A tryptophan on a helix, with a leucine next to it and acidic side chains nearby, marks this binding site on a mycobacterial RES domain-containing protein. The site also takes in other helical segments and two loops. The binder is an antibody Fv, with a heavy chain (HC) and a light chain (LC), each numbered sequentially rather than by an antibody convention. All structures and binding effects described here are model predictions, not experimental findings.

Target sequence: MRREPWWISGLHIDTAGSYSYDGQLTAEQFSTACGHVGRNDAPKLLHDLWLAGAVDLSAYPGAVAEVWSLCEFPADAIDVWVDLFTEAGYTHNTAPAERPAHPVTVYRGCHPERRFGMSWTADHEQARWFAARNLGGGVGNVYKVTAQPGWLLAYIGDKVRGESEYVIDPAHLSDSVVART

Starting design: VH: DVQLQESGPSLVKPSQTLSLTCSVTGDILGNQKWSWIRKFPGNRLEYMGYVKNEEDIFYNPSLKSRISITRDTSKNQYYLDLNSVTTEDTATYYCANLSRNYWGQGTLVTVSA VL: DIVLTQSPATLSVTPGNSVSLSCRASQSVDFLLHWYQQKSHESPRLLIKYAKKLMSGIPSRFSGSGSGTDFTLSINSVETEDFGMYFCQQSESTLVTFGGGTKLEIK

In silico complex, binder last:
Amino acid sequence: MRREPWWISGLHIDTAGSYSYDGQLTAEQFSTACGHVGRNDAPKLLHDLWLAGAVDLSAYPGAVAEVWSLCEFPADAIDVWVDLFTEAGYTHNTAPAERPAHPVTVYRGCHPERRFGMSWTADHEQARWFAARNLGGGVGNVYKVTAQPGWLLAYIGDKVRGESEYVIDPAHLSDSVVART
Amino acid sequence: DVQLQESGPSLVKPSQTLSLTCSVTGDILGNQKWSWIRKFPGNRLEYMGYVKNEEDIFYNPSLKSRISITRDTSKNQYYLDLNSVTTEDTATYYCANLSRNYWGQGTLVTVSA
Amino acid sequence: DIVLTQSPATLSVTPGNSVSLSCRASQSVDFLLHWYQQKSHESPRLLIKYAKKLMSGIPSRFSGSGSGTDFTLSINSVETEDFGMYFCQQSESTLVTFGGGTKLEIK
């Protein structure tokens, strides 16, 4: 459940499970802390330390994409994620980068009610896989959007996991731009 | 530069339907919570609900039998209908998108015989 | 419904002095508590998002603190343009609620 806080001097966990840190973490310290608290607690670590000023997103913009990539189901607080990515600026594999110069075609495999989500893949087959794995809980579909550069919050590519993910600000998504394939 | 502007009648009779329009410029009506909020005399604010899309609409339970919030993406507008009004519905009505910090100027609607 | 209780209802202050406004939630809202200023005949102005994040264009004399159920808006060295109503708002629940407000007025 909870990791020992002793692996980073100055990191504290109170009785409510809230994180605090004396000063500002370096990028390396933050990444280490994420590894120790695990993927389920990494969002809370990021949120608590961000709000306390212990993680400076202008100095470590990759923190948001790093924590996002650890989350299996980042369902809660969509607005908080959009604000975090926006403060961090666009990243490519956790490094500051320019957005693509041209629109990108991306896909999302999900139940229809979740078609306006943030996580999209450039890999059509991966989207089909996601759509199919929902068989036990209902019918999944593959959705497609030609995303404008300004809609993109981050790119996360992971050859080990086979990901080519674009994170999209859902405020730009509607039935006029999202199509079922 | 995003602007929200409420329009509609400033006077409505009891038992009638209060109908307001919010016109949005500078942004499209995308997958966002487009809300109505009202402020009563005495400075009490009440969240009325939102429309996000046709499958994601929320109404304050205290208003659920009387309220309808809809949108027209071709006009970039969304709407409030509040049925069977009484004098207790007299308030300043705002359209808003809280996530983006967009607020209209507000429109006072008086319910009076 | 998550009830937000603001205190005091009215706060009289001499410009130049500092004040703190309280908002207490009936259940935890985590950090999803926001502060607004509203002057007569204006729409609400967002000052603080997520309990502690100062919005762009808001003077640094404003700050927010707290989490869970107890929150504070602080104004260091109040200026004459700061007088008006202040509201807290939670977004933890789909049913958004507002506090009853604190009126900040000149002493």

In the starting model, the LC covers the helical patch, with LC Phe31, Tyr50, Lys52 and Lys53 arranged around target Trp50, Leu51 and Val80. LC Lys49 and Lys53 form salt bridges with target Asp83 and Glu87, respectively. The first two HC binding loops, CDR-H1 and CDR-H2, face target Arg115, Phe116 and the stretch from Ala171 to Asp175, while CDR-H3 reaches target Asp79 and Asp169. Each round mutates the running best, which at first is the starting design.

## Round 1: HC E55T

Against the running best, HC E55T comes out about equivalent in predicted binding. HC Glu55, in CDR-H2, forms a salt bridge with target Arg115, whereas the shorter, neutral threonine makes no lasting contact. The bridge apparently contributes little, as is common when charged groups can be solvated by water instead. The mutation is not kept.

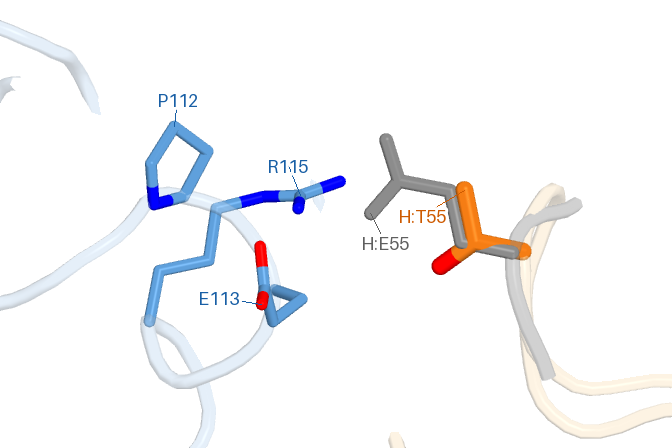
HC E55T near target Pro112, Glu113 and Arg115, with the old side chain in gray, the new one in orange and target residues in blue. Dashes in these pictures mark polar contacts in a single prediction; only those that persist from model to model count as bonds in the text.

## Round 2: LC K53N

With LC K53N, the binder is predicted to hold the target far more loosely. LC Lys53, in CDR-L2, does two jobs: it lies against target Trp50, and its amino group pairs with target Glu87. Asparagine has neither the long hydrocarbon stem nor the charge. The mutant cannot be placed on the target with confidence, so the loss of both interactions is a likely explanation rather than an observed one. Lysine stays.

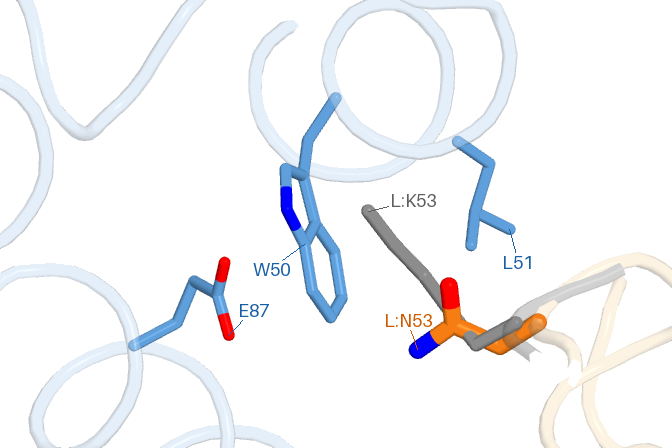
LC K53N with target Trp50, Leu51 and Glu87.

## Round 3: HC S99H

Relative to the running best, HC S99H makes the Fv a better predicted binder. HC Ser99, in CDR-H3, hydrogen-bonds to target Asp79, and the histidine instead rests against that residue. The larger ring probably fills space that serine leaves open, while remaining polar enough for an acidic surface. This design becomes the running best.

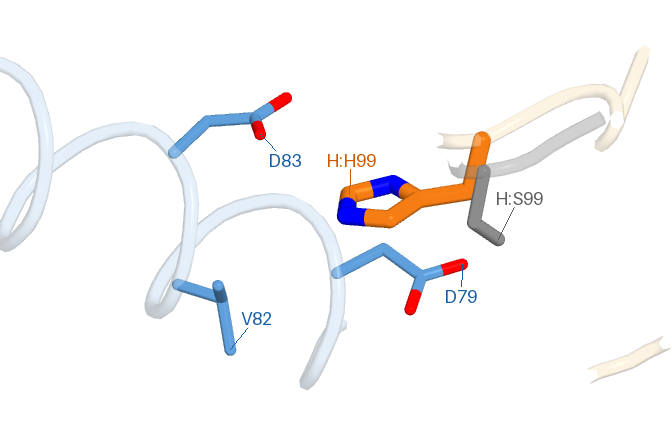
HC S99H with target Asp79, Val82 and Asp83.

## Round 4: HC N53S

HC N53S scarcely changes predicted binding. In the current model, HC Asn53 of CDR-H2 only grazes target Phe116, and the smaller serine has no consistent partner. Giving up so marginal a contact seems to cost little, but nothing is gained, and asparagine is retained.

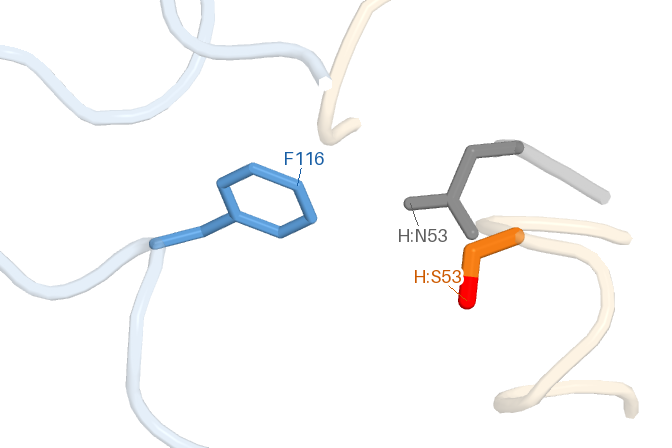
HC N53S beside target Phe116.

## Round 5: LC E92K

The binder carrying LC E92K is predicted to bind more tightly. Neither glutamate nor lysine at this CDR-L3 position makes a persistent contact with the target, so direct interactions do not explain the gain. One possibility is that replacing a negative charge with a positive one suits the acidic site at longer range. The mutation joins HC S99H in the running best.

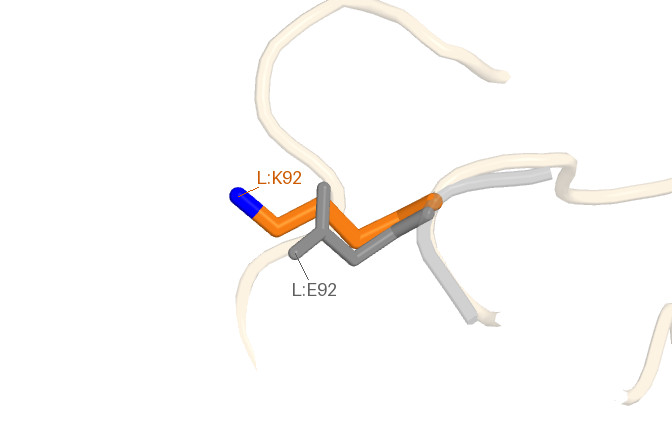
LC E92K, with no target residue close enough to be drawn.

## Round 6: HC L29P/H99F and LC F31I

Compared with the running best, HC L29P/H99F with LC F31I gives a much poorer predicted binder. In the running best as now modelled, HC His99 lies against target Asp79, Val82 and Asp83, and hydrogen-bonds to the Asp79 backbone and to Asp83. Phenylalanine covers the same residues but its ring cannot make those bonds. In CDR-L1, LC Phe31 packs against target His47, Leu51 and Val80, whereas isoleucine only brushes the last two.

In CDR-H1, HC Leu29 lightly touches target Ala171, and proline settles against target His172 instead. Nearby, HC Asn31 loses its packing on target Phe116 and its backbone hydrogen bond to target Leu173, and HC Gln32 leaves target Ala171, perhaps because proline reshapes the loop. LC Tyr50 gains a hydrogen bond to the target Asp79 backbone. With losses in three places, no single mutation can be blamed, and none is kept.

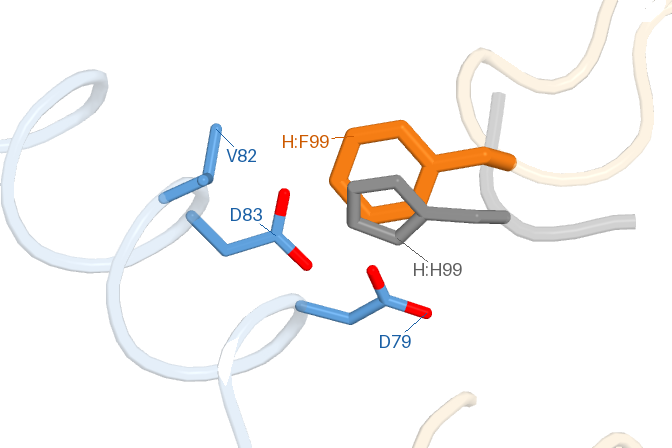
HC H99F with target Asp79, Val82 and Asp83.

## Round 7: HC N31S/E55D/N101D

HC N31S/E55D/N101D improves on the running best in predicted binding. Like the asparagine before it, HC Ser31 in CDR-H1 packs against target Phe116 and forms a backbone-to-backbone hydrogen bond with target Leu173. Its second backbone bond goes to target Pro170 rather than Ala171. HC Asp55 preserves the salt bridge to target Arg115 with a shorter side chain, and HC position 101 in CDR-H3 has no stable contact before or after.

Elsewhere, HC Asn53 now packs against target Phe116 and LC Lys53 against target Leu51, although HC Glu54 comes close to the like-charged target Asp175. A slightly better seating of the whole Fv may account for the gain, which cannot be assigned to one mutation. All three are carried forward.

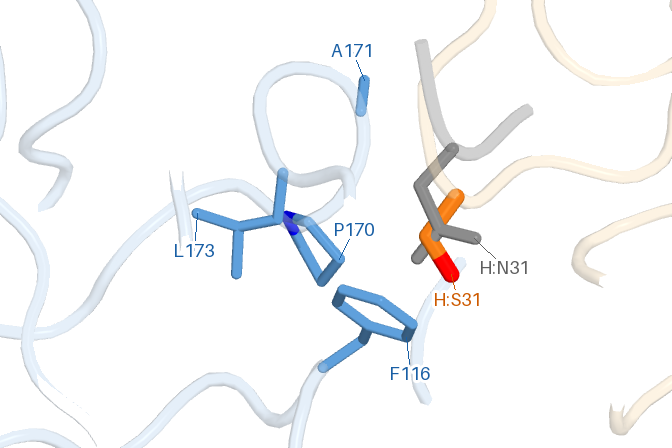
HC N31S with target Phe116, Pro170, Ala171 and Leu173.

## Round 8: LC K52E

With LC K52E, predicted binding is far looser. LC Lys52, in CDR-L2, packs against target Leu51, while glutamate makes only glancing contact with target Leu51 and Ala52. No salt bridge is lost. The likely costs are weaker nonpolar packing and a negative charge on a loop that faces an acidic surface. The running best is unchanged.

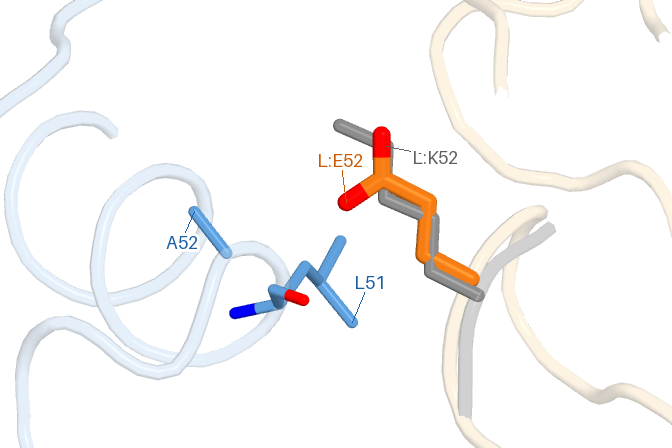
LC K52E with target Leu51 and Ala52.

## Round 9: LC Y50M

Relative to the running best, LC Y50M makes the Fv a far weaker predicted binder. LC Tyr50, in CDR-L2, nestles among target Trp50, Leu51, Val80 and Asp83, and hydrogen-bonds to Asp83. Methionine is hydrophobic but lacks the flat ring and the hydroxyl, and no reliable model of its complex emerges. Nonpolar character alone appears insufficient here, and tyrosine remains.

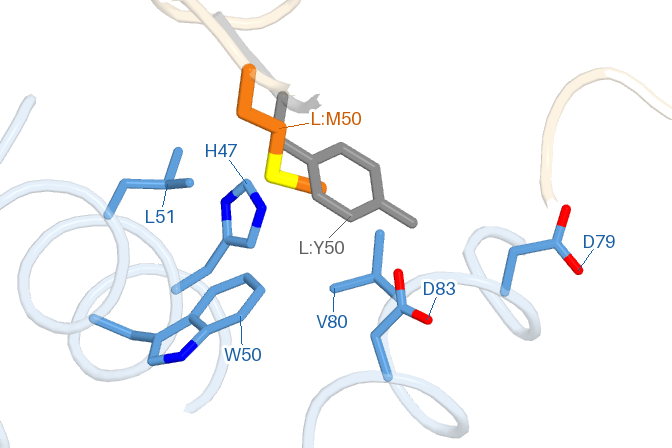
LC Y50M with target His47, Trp50, Leu51, Asp79, Val80 and Asp83.

## Round 10: LC Y50D

LC Y50D also falls far below the running best in predicted binding, and again the binding geometry is uncertain. Aspartate would remove the ring from target Trp50, Leu51 and Val80 and put a negative charge near target Asp79 and Asp83. It is not kept. Since both a nonpolar and an acidic replacement fare badly, the position probably needs tyrosine's combination of a broad ring and a hydrogen-bond donor.

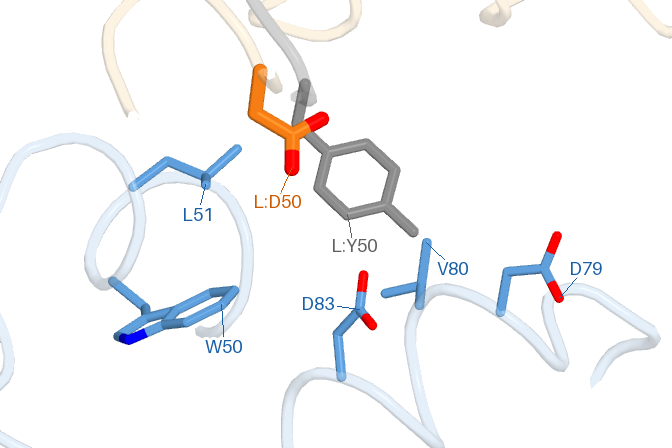
LC Y50D with target Trp50, Leu51, Asp79, Val80 and Asp83.

## Round 11: HC I28Y

The binder with HC I28Y is expected to bind more loosely. HC Ile28, in CDR-H1, packs against target His172. Tyrosine gives up that contact, lying against target Ser174 and hydrogen-bonding to target Ser174 and Ser176. New hydrogen bonds must displace bonds to water, and these apparently do not repay the lost packing. Isoleucine is retained.

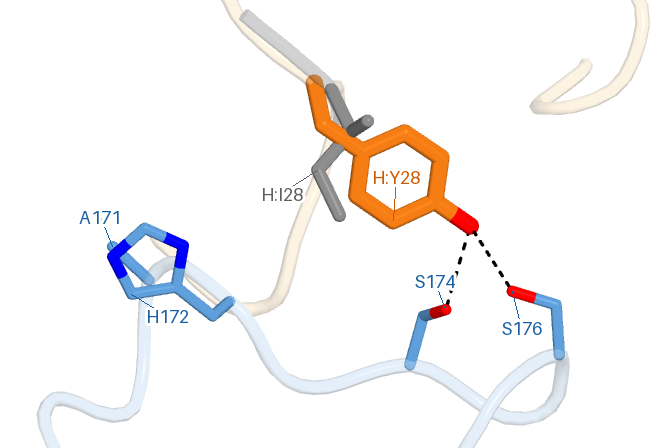
HC I28Y with target Ala171, His172, Ser174 and Ser176.

## Round 12: HC S31E

Compared with the running best, HC S31E yields a poorer predicted binder. Glutamate keeps this CDR-H1 position's contact with target Phe116 and its backbone bond to target Leu173, and adds packing on Leu173. However, the backbone bond to target Pro170 disappears. A long, charged side chain may sit poorly among these nonpolar neighbors and shift the loop. Serine stays.

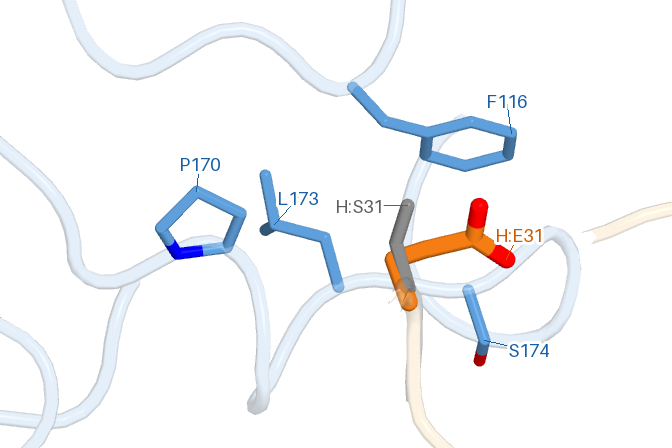
HC S31E with target Phe116, Pro170, Leu173 and Ser174.

## Round 13: HC S31G/D55R and LC L32R

HC S31G/D55R with LC L32R is predicted to be far worse than the running best. Two new salt bridges form. HC Arg55 pairs with target Asp175, replacing the aspartate's bridge to target Arg115. LC Arg32, in CDR-L1, pairs with target Asp79, where leucine had only skimmed target Val80. The close approach of HC Glu54 to target Asp175 is also relieved.

However, HC Gly31 loses the packing on target Phe116 and trades backbone bonds to target Pro170 and Leu173 for one to Ala171. HC Asn53 also leaves target Phe116, and HC His99 loses its bond to the target Asp79 backbone. The improved charge pairing seems unable to offset the poorer fit, though the individual effects cannot be separated. The set is discarded.

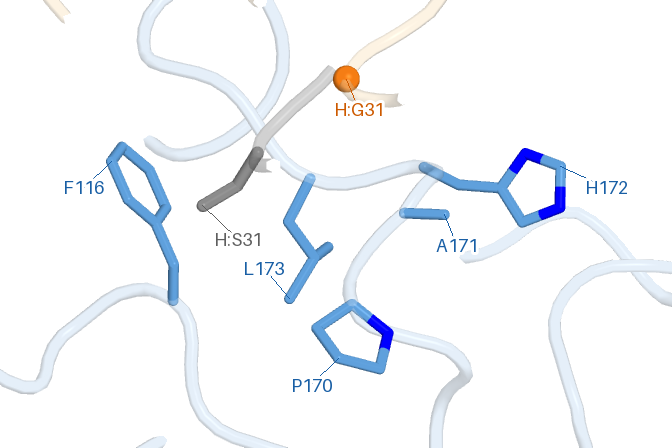
HC S31G with target Phe116, Pro170, Ala171, His172 and Leu173.

## Round 14: HC L29R and LC F31Y/K49T

With HC L29R and LC F31Y/K49T, the Fv is predicted to bind much more weakly. The mutant has no trustworthy modelled position on the target, so only the original contacts offer clues. HC Leu29 in CDR-H1 now just grazes target Ser174, but arginine could disturb the loop itself. Tyrosine adds a hydroxyl where LC Phe31 fits against target His47, Leu51 and Val80. Threonine removes the charge with which LC Lys49, a framework residue, pairs with target Asp83. Any of these could contribute, and none is adopted.

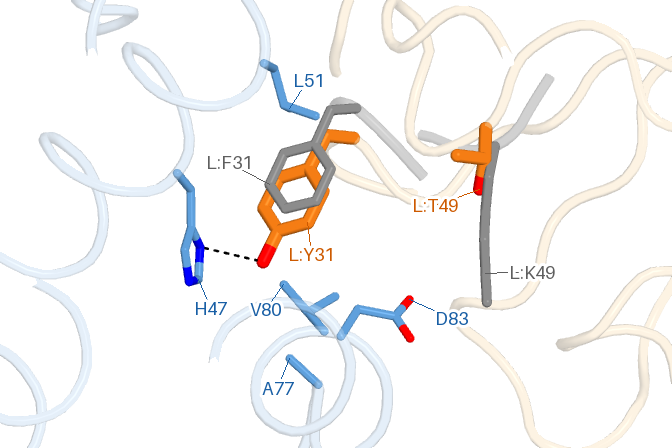
LC F31Y/K49T with target His47, Leu51, Ala77, Val80 and Asp83.

## Round 15: HC G30S

Relative to the running best, HC G30S makes the Fv a weaker predicted binder. HC Gly30, in CDR-H1, lightly touches target Pro170, Ala171 and Leu173. Serine hydrogen-bonds to the target Ala171 backbone, and LC Tyr50 gains a bond to the target Asp79 backbone. These contacts do not account for the decline. Glycine, which is retained, may allow a close approach or backbone conformation that serine strains.

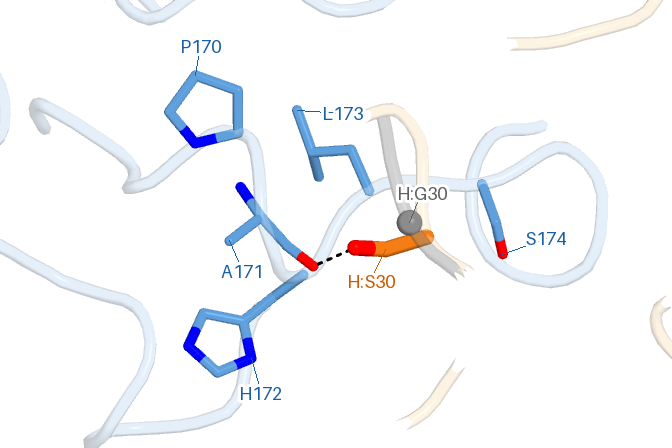
HC G30S with target Pro170, Ala171, His172, Leu173 and Ser174.

## Round 16: HC S31I/R100P and LC F31W

HC S31I/R100P with LC F31W is far worse than the running best in predicted binding, and its complex cannot be modelled with confidence. Isoleucine puts a branched side chain where HC Ser31 meets target Phe116 and bonds to the target backbone. HC Arg100, which paired with target Asp169 at the start, by now barely reaches target Ala171, but proline could distort CDR-H3 beside HC His99. Tryptophan may be too large for the space LC Phe31 occupies against target His47, Leu51 and Val80. The causes remain unresolved, and the mutations are not kept.

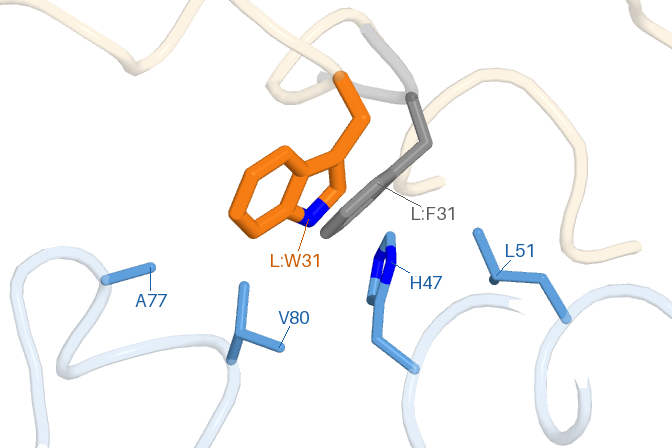
LC F31W with target His47, Leu51, Ala77 and Val80.

## The resulting design

The best design overall is the one from round 7, carrying HC N31S/E55D/S99H/N101D and LC E92K. It is predicted to bind far better than the starting design, and its interface is modelled with confidence.

Final design: VH: DVQLQESGPSLVKPSQTLSLTCSVTGDILGSQKWSWIRKFPGNRLEYMGYVKNEDDIFYNPSLKSRISITRDTSKNQYYLDLNSVTTEDTATYYCANLHRDYWGQGTLVTVSA VL: DIVLTQSPATLSVTPGNSVSLSCRASQSVDFLLHWYQQKSHESPRLLIKYAKKLMSGIPSRFSGSGSGTDFTLSINSVETEDFGMYFCQQSKSTLVTFGGGTKLEIK

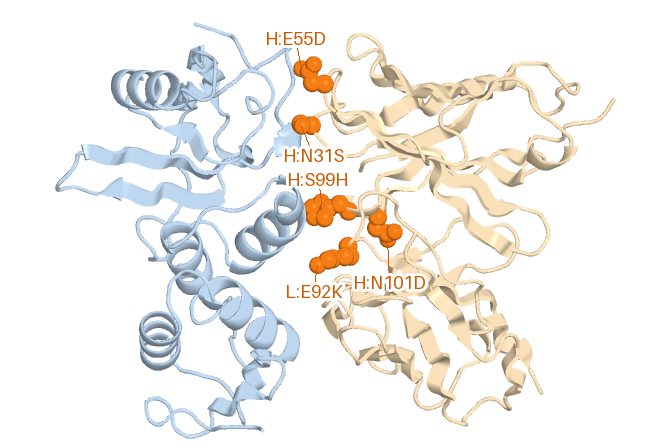
The whole final complex, with the target in pale blue, the binder in pale orange and side chains that differ from the start as orange spheres.

## What this target wants from a binder

On the helical patch around target Trp50, the predictions favor aromatic packing flanked by positive charge. The clearest preferences are in CDR-L2: LC Tyr50 to cover the nonpolar surface and bond to target Asp83, LC Lys52 against target Leu51, and LC Lys53 spanning target Trp50 and Glu87. LC Phe31 and Lys49 also look worth preserving, although they are changed only in combinations. Histidine, a polar ring, is favored over serine at HC 99 beside target Asp79, and lysine over glutamate at LC 92 despite the lack of direct contact.

Along target Pro170 to Leu173, the predictions favor a compact CDR-H1, with HC Ile28 against target His172, glycine at HC 30, and a small polar residue at HC 31 that meets target Phe116 while pairing backbone to backbone. HC 53 and 55 appear more tolerant.

The models argue against acidic residues at LC 50 and 52, and against the larger side chains tried at HC 28, 30 and 31. They also caution against trading existing packing or backbone bonds for new side-chain hydrogen bonds and salt bridges, which repeatedly appear here in designs predicted to bind less well.